Q: The target is an ASCH domain-containing protein from Enterococcus, with this sequence: MNQSAIELWSRYKKESDLTHDHYEAWAFGNSPEMADELLAHVLNGEKTGTSSLHMLYELDLEEEKMPEVGNYSVLLDGKEQAQAVICTKVVDILPYSQISEVHGYLEGEGDRSLNYWRHVHQPFFEQELKKYDLTFSEDMLIVYELFEVVFEK

The starting binder is this nanobody: DVQLVESGGGLVQPGGSLRLSCAASGFISSLNAMSWFRQAPGKEREFIGAITLKYGSTYYADSEKGRFTISRDNSKNTLYLQMNSLRPEDTAVYYCAATEGKLTLKPEKYDYWGQGTLVTVSS

Computed backbone of the complex, before any changes:
Amino acid sequence: MNQSAIELWSRYKKESDLTHDHYEAWAFGNSPEMADELLAHVLNGEKTGTSSLHMLYELDLEEEKMPEVGNYSVLLDGKEQAQAVICTKVVDILPYSQISEVHGYLEGEGDRSLNYWRHVHQPFFEQELKKYDLTFSEDMLIVYELFEVVFEK
Amino acid sequence: DVQLVESGGGLVQPGGSLRLSCAASGFISSLNAMSWFRQAPGKEREFIGAITLKYGSTYYADSEKGRFTISRDNSKNTLYLQMNSLRPEDTAVYYCAATEGKLTLKPEKYDYWGQGTLVTVSS
């Protein structure tokens, strides 16, 4: 367990009237630099959406759980230090090809355009699929989450 | 219990196309994913691709990029493998497999297997 996440979660629970006791701790992206960059967008109020391949929940991978509305996450920076608590408010499942301009805008990256979103996300998803020798397709399902920051370090 | 029966194998020329079928019967409501594997002489079974049964998501081995398409006819409980641009190295016994667990690329984790159908690609 991440001790920084345990401490931040404990502070949040103490300062809130929460009946939910469970959280997941994680960092955005696939590198310390990406984790820092995307987390900064969250903390600046620009990023309220996040995407993952639905594949992560369909493959036989250890301890992968489908996100649900009302779930809490403790966001880690590139040094694995907890910086914020978010609550998932929307979970949609849709094909990559059907990701919209609003989806791209709410992820808060670059110029916040759909074109930028696709330019960075397709290579990211291809890299994830390559770990399993699988091919990217625009028909692949995306789990799209909208979240709210409920607590900051 | 689940039974899987493949059909549609045969001899085809290089560059040709072939469509394989896998008819599923029995307690198929318990299945979460169905997959195609193949086994060439002297080789291990190789994952080709899969479809999940709840969401209909398709996944393909990187080696088969763009040549093979998996589809399913829910009314007939039949899985299809459409193979295009066939090459001699595609010669193999093609197997349909199904699992009650999560989708996997590992043949040993599949619960049910068909008998296989032979595809020979030769001029």
């Amino acid at each position: 367990m991440n001790q920084s996440a345990i401490e931040l979660w404990s502070r949040y629970k103490k300062e809130s009237d929460l009946t939910h006791d469970h959280y997941e701790a994680w960092a955005f992206g696939n590198s310390p630099e990406m984790a820092d960059e995307l987390l900064a967008h969250v903390l600046n109020g620009e990023k309220t959406g996040t995407s993952s391949l639905h594949m992560l929940y369909e493959l036989d991978l250890e301890e992968e759980k489908m996100p649900e509305v009302g779930n809490y996450s403790v966001l880690l920076d590139g040094k694995e230090q907890a910086q914020a608590v978010i609550c998932t408010k929307v979970v949609d499942i849709l094909p990559y090809s059907q990701i919209s301009e609003v989806h791209g805008y709410l992820e808060g990256e670059g110029d916040r355009s759909l074109n930028y979103w696709r330019h960075v996300h397709q290579p990211f998803f291809e890299q994830e699929l390559k770990k399993y020798d699988l091919t990217f397709s625009e028909d692949m399902l995306i789990v799209y989450e909208l979240f709210e920051v409920v607590f900051e370090k | 219990d689940v039974q899987l029966v493949e059909s549609g194998g045969g001899l085809v020329q290089p560059g040709g196309s072939l469509r394989l079928s896998c008819a599923a019967s029995g307690f198929i409501s318990s299945l979460n994913a169905m997959s195609w594997f193949r086994q060439a002489p002297g080789k291990e079974r190789e994952f080709i691709g899969a479809i999940t049964l709840k969401y209909g998501s398709t996944y393909y081995a990187d080696s088969e990029k763009g040549r093979f398409t998996i589809s399913r006819d829910n009314s007939k409980n039949t899985l299809y493998l459409q193979m295009n641009s066939l090459r001699p190295e595609d010669t193999a016994v093609y197997y349909c497999a199904a699992t009650e667990g999560k989708l996997t690329l590992k043949p040993e984790k599949y619960d049910y297997w068909g008998q296989g159908t032979l595809v020979t690609v030769s001029s």

A: Every structure and binding outcome discussed here is a computed prediction, not a measurement.

Q: Numbering straight along each chain, round one is Y59H in the binder's CDR2. Is it an improvement or a regression over the starting design, our reference?

A: A large predicted regression. The binder's Y59 rests against the target's M55, E58, L134 and M140 and hydrogen-bonds to E58. With histidine there, the binder cannot be placed reliably. The smaller, more polar ring probably covers that largely hydrophobic patch poorly.

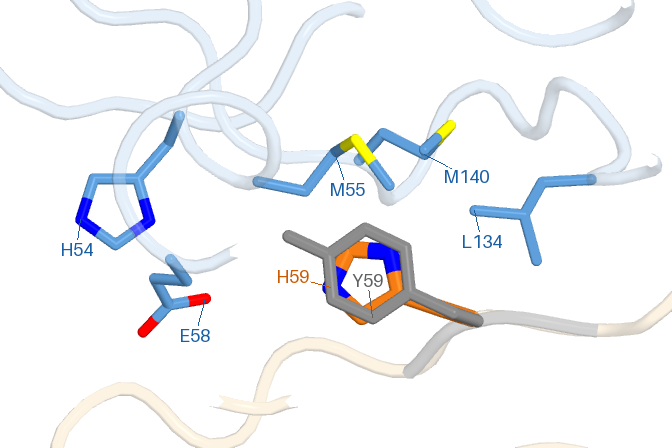
Y59H, with the old side chain in gray, the new one in orange, and target residues H54, M55, E58, L134 and M140 in blue. Throughout, dashed lines are the polar contacts of just the one model drawn; the description keeps to bonds found in a majority of the models.

Q: Does binding get worse or better with T52R, also in CDR2?

A: Much worse, the prediction says. The binder's T52 touches the target's E58 and hydrogen-bonds to it, while the variant has no dependable bound structure. Arginine can pair with glutamate, but may be too long for a spot where threonine already reaches.

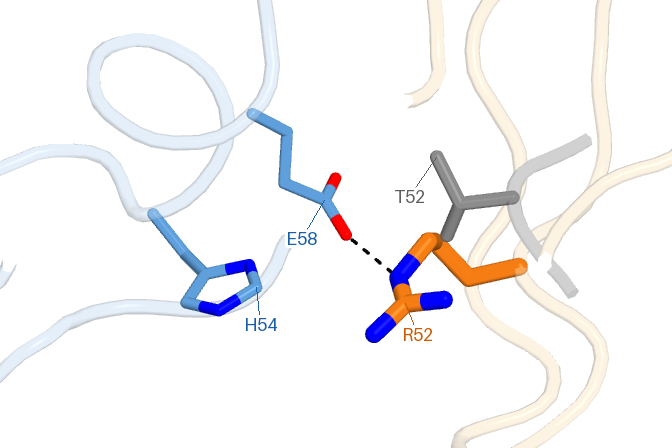
T52R beside the target's H54 and E58.

Q: What's the verdict on K102R, in CDR3?

A: Neutral. Predicted binding is about the same, so the reference keeps lysine. Lysine lies along the target's E58, L59 and D60, and arginine along Y57, L59 and D60. Both are long and positively charged, which plausibly suits this acidic stretch.

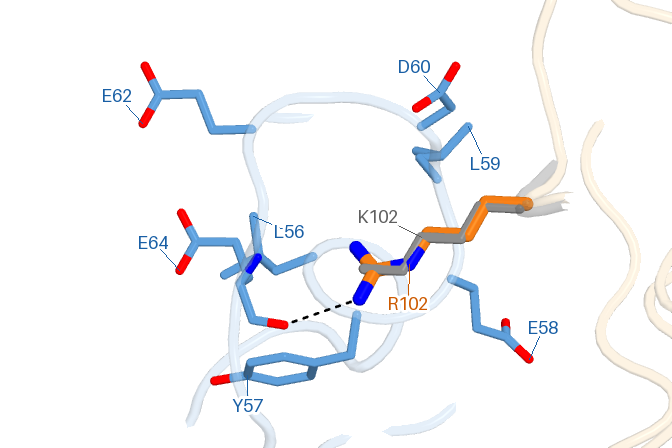
K102R with nearby target residues, including Y57, E58, L59 and D60.

Q: Is K102F an improvement or a regression?

A: A severe regression in modelled binding. Lysine's contacts with the target's E58, L59 and D60 give way to an uncertain placement. Since arginine is tolerated, the position seems to need positive charge, flexibility or both, and phenylalanine offers neither.

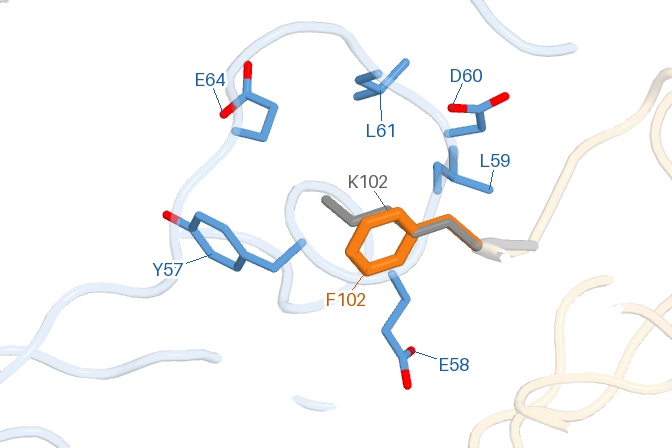
K102F overlaid on the reference's pose, near target residues including Y57, E58, L59 and D60.

Q: Back in CDR2, does Y59F make binding worse or better?

A: Far worse, as computed. Phenylalanine retains the ring that meets the target's M55, L134 and M140, yet no trustworthy complex emerges. Only the hydroxyl is removed, which suggests that tyrosine's hydrogen bond to the target's E58 matters greatly.

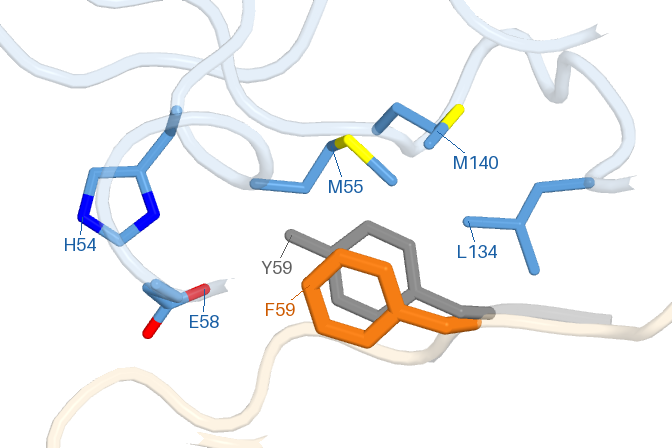
Y59F among the target's H54, M55, E58, L134 and M140.

Q: What's the verdict on G101R, in CDR3?

A: Favorable: predicted binding improves, and G101R joins the reference. Neither glycine nor arginine keeps a steady contact with the target, so the contacts don't explain the gain. Replacing glycine could stiffen the loop, or the added charge could complement the acidic target from a distance, but both are conjecture.

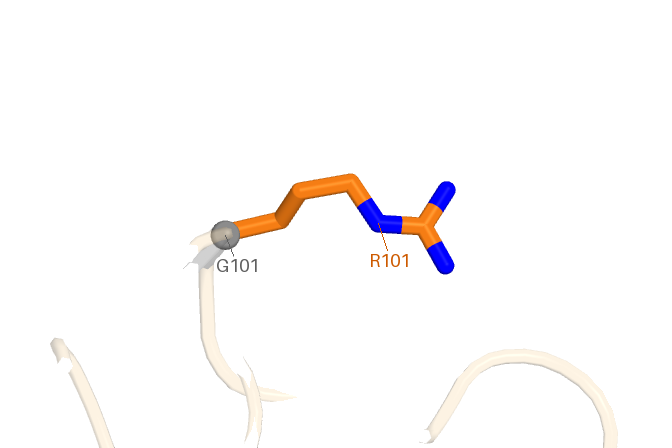
G101R, with no target residue near enough to draw.

Q: Against this reference, is Y59K an improvement or a regression?

A: A steep predicted regression, with no settled binding position. Lysine could in principle pair with the target's E58, but a charged, flexible chain is probably a poor substitute for a flat ring against M55, L134 and M140.

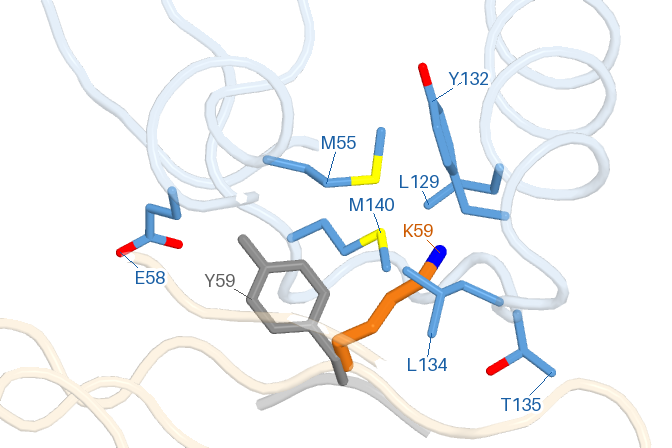
Y59K overlaid on the reference's pose, with target residues including M55, E58, L134 and M140.

Q: Does binding get worse or better with T52L?

A: Worse, according to the prediction. Leucine only grazes the target's H54 and E58 and cannot make threonine's hydrogen bond. The binder's S57 and Y59 also lose their hydrogen bonds to E58, and Y59 stops leaning on it.

In exchange, the binder's S57 meets the target's L141, and its K102 hydrogen-bonds to the backbone of the target's Y57. These gains apparently cannot make up for the broken network around E58.

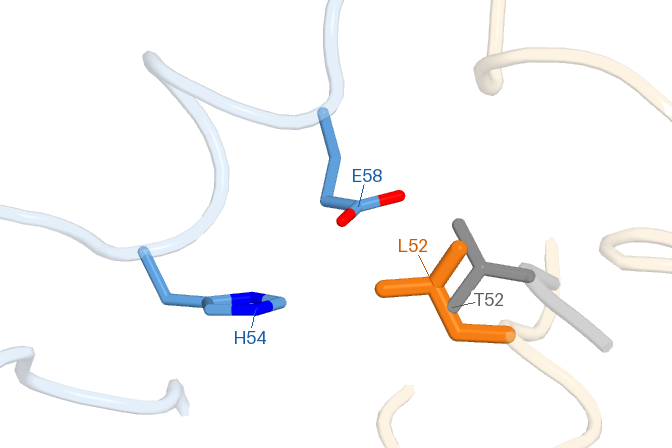
T52L next to the target's H54 and E58.

Q: What's the verdict on L105Y, in CDR3?

A: Unfavorable, with much weaker binding expected. The binder's L105 makes a hydrophobic contact with the target's L134, whereas the tyrosine variant cannot be positioned with confidence. A larger ring with a polar tip may not fit that space.

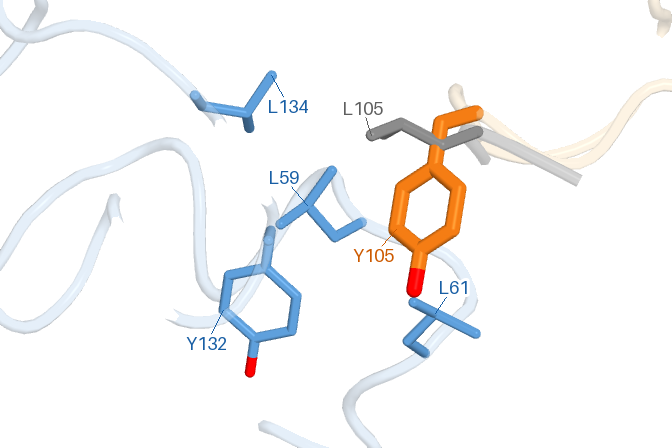
L105Y with the target's L59, L61, Y132 and L134.

Q: Is Y59D an improvement or a regression over the reference?

A: A major regression in predicted binding, leaving no reliable contacts to inspect. Aspartate is probably too short and polar to cover the target's M55, L134 and M140. It would also bring negative charge toward E58, tyrosine's hydrogen-bond partner.

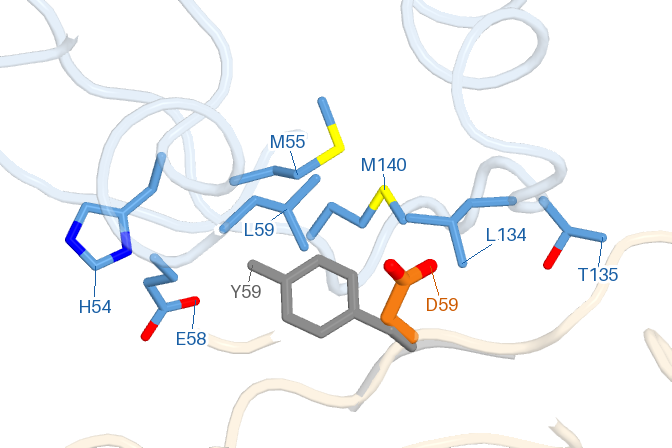
Y59D overlaid on the reference's pose, among target residues including M55, E58, L134 and M140.

Q: In CDR1, does I28T make binding worse or better?

A: Better, as modelled, so the reference now carries I28T/G101R. The edit swaps a hydrophobic side chain for a smaller, polar one. Neither has a lasting contact with the target, and the interface offers no explanation.

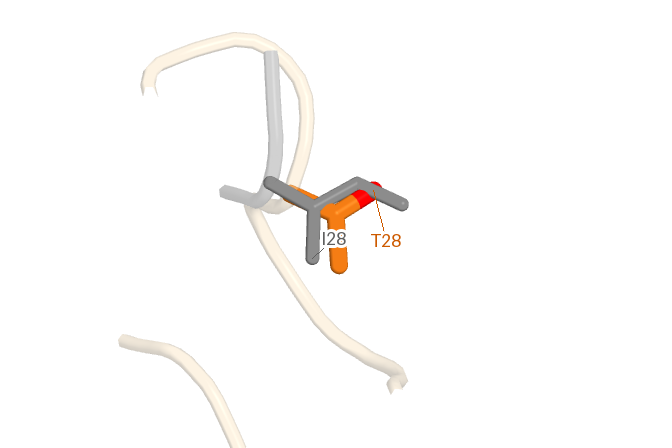
I28T, with no target residue within drawing range.

Q: What's the verdict on T52R in this updated reference?

A: Unfavorable: predicted binding is again far weaker. Threonine hydrogen-bonds to the target's E58, while arginine leaves the binder's placement in doubt. The edits at binder positions 28 and 101 do not seem to make a long side chain any easier to fit.

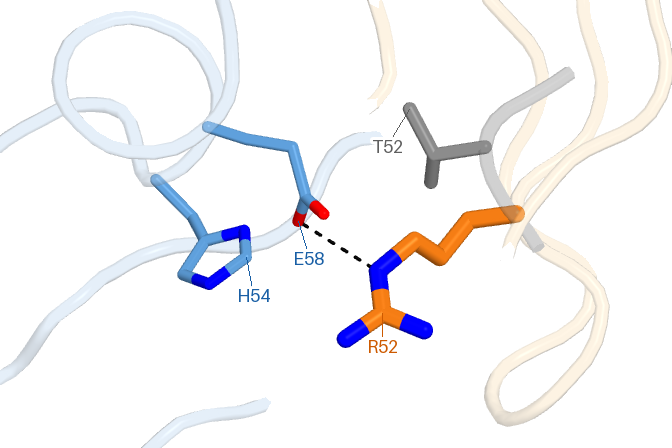
T52R shown with the target's H54 and E58.

Q: Is Y59W an improvement or a regression?

A: A large computed regression, without a convincing bound arrangement. Tryptophan is aromatic and can donate a hydrogen bond, but it is bulkier and its donor sits elsewhere. Taken with histidine, phenylalanine, lysine and aspartate, this suggests the site needs tyrosine's particular geometry: a ring on the hydrophobic patch and a hydroxyl reaching the target's E58.

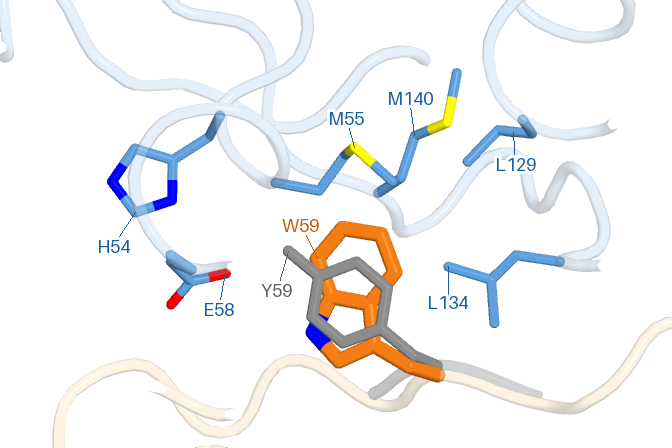
Y59W amid the target's H54, M55, E58, L129, L134 and M140.

Q: Does binding get worse or better with L103F, in CDR3?

A: Far better, by prediction, and the reference becomes I28T/G101R/L103F. Leucine touches the target's L59 while its backbone hydrogen-bonds to the backbones of E58 and D60. Phenylalanine keeps all of that and also presses against E58 and L134. The larger ring seems to bridge hydrophobic residues from separate stretches of the target.

Elsewhere, the binder's Y60 gains a further backbone hydrogen bond to the target's T135, and its K102 comes to rest against the target's Y57.

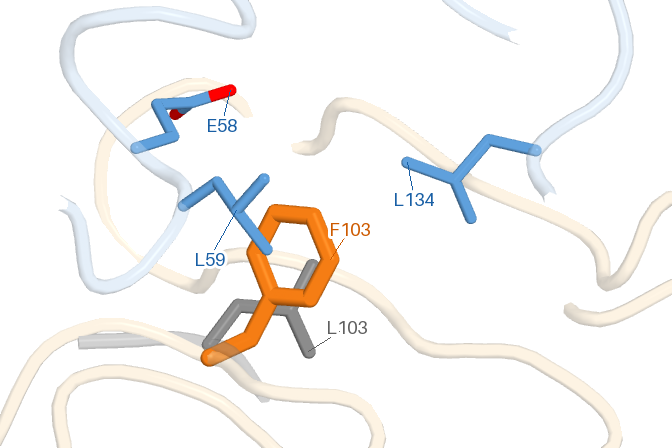
L103F with the target's E58, L59 and L134.

Q: What's the verdict on T52L in that background?

A: Unfavorable, with far weaker predicted binding, so threonine stays. Leucine still touches the target's E58, but the hydrogen bonds to it from binder positions 52, 57 and 59 all disappear. The binder's Y59 also loses contact with the target's L134, while S57 picks up L141. Even with F103 present, the polar network around E58 appears necessary.

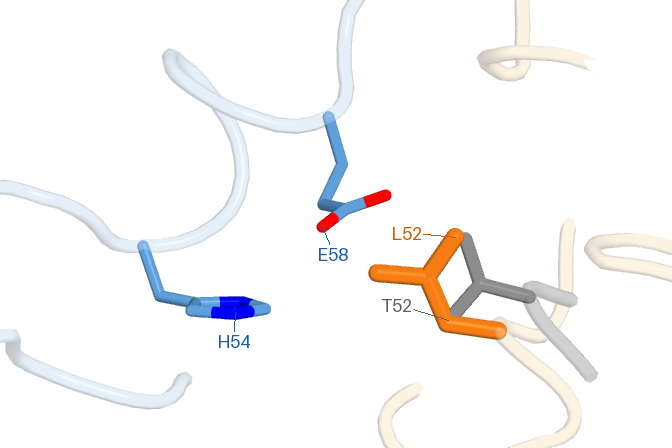
T52L alongside the target's H54 and E58.

Q: Which design is best overall?

A: I28T/G101R/L103F, which is predicted to bind far better than the start and has a confidently modelled interface. Its sequence is: DVQLVESGGGLVQPGGSLRLSCAASGFTSSLNAMSWFRQAPGKEREFIGAITLKYGSTYYADSEKGRFTISRDNSKNTLYLQMNSLRPEDTAVYYCAATERKFTLKPEKYDYWGQGTLVTVSS

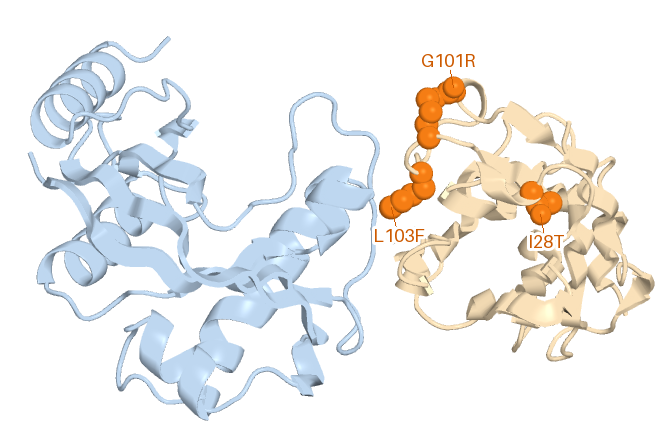
The whole final complex, with the target in pale blue, the binder in pale orange, and the side chains changed by I28T/G101R/L103F as orange spheres.

Q: What does this target want from a binder?

A: The predictions favor hydroxyl groups gathered around the target's E58, with hydrophobic contacts alongside. In CDR2, that means small, polar T52 and S57, plus Y59, whose ring also covers the target's M55, L134 and M140.

In CDR3, they favor lysine or arginine at 102 beside the acidic stretch, phenylalanine at 103 spanning the target's L59 and L134, and leucine at 105 against L134. The binder's T28 and R101 are also preferred, though neither makes steady contact.

Other binder residues contribute to the modelled interface, but their alternatives are untested. Y55 sits on the target's H54, I93 and L141. Y60 and D62 pair backbone to backbone with the target's T135 and D133, respectively, and D62 and K109 form salt bridges with its K130 and D60.

The predictions argue against leucine or arginine at binder position 52, phenylalanine at 102, tyrosine at 105, and replacing Y59, even with another aromatic residue.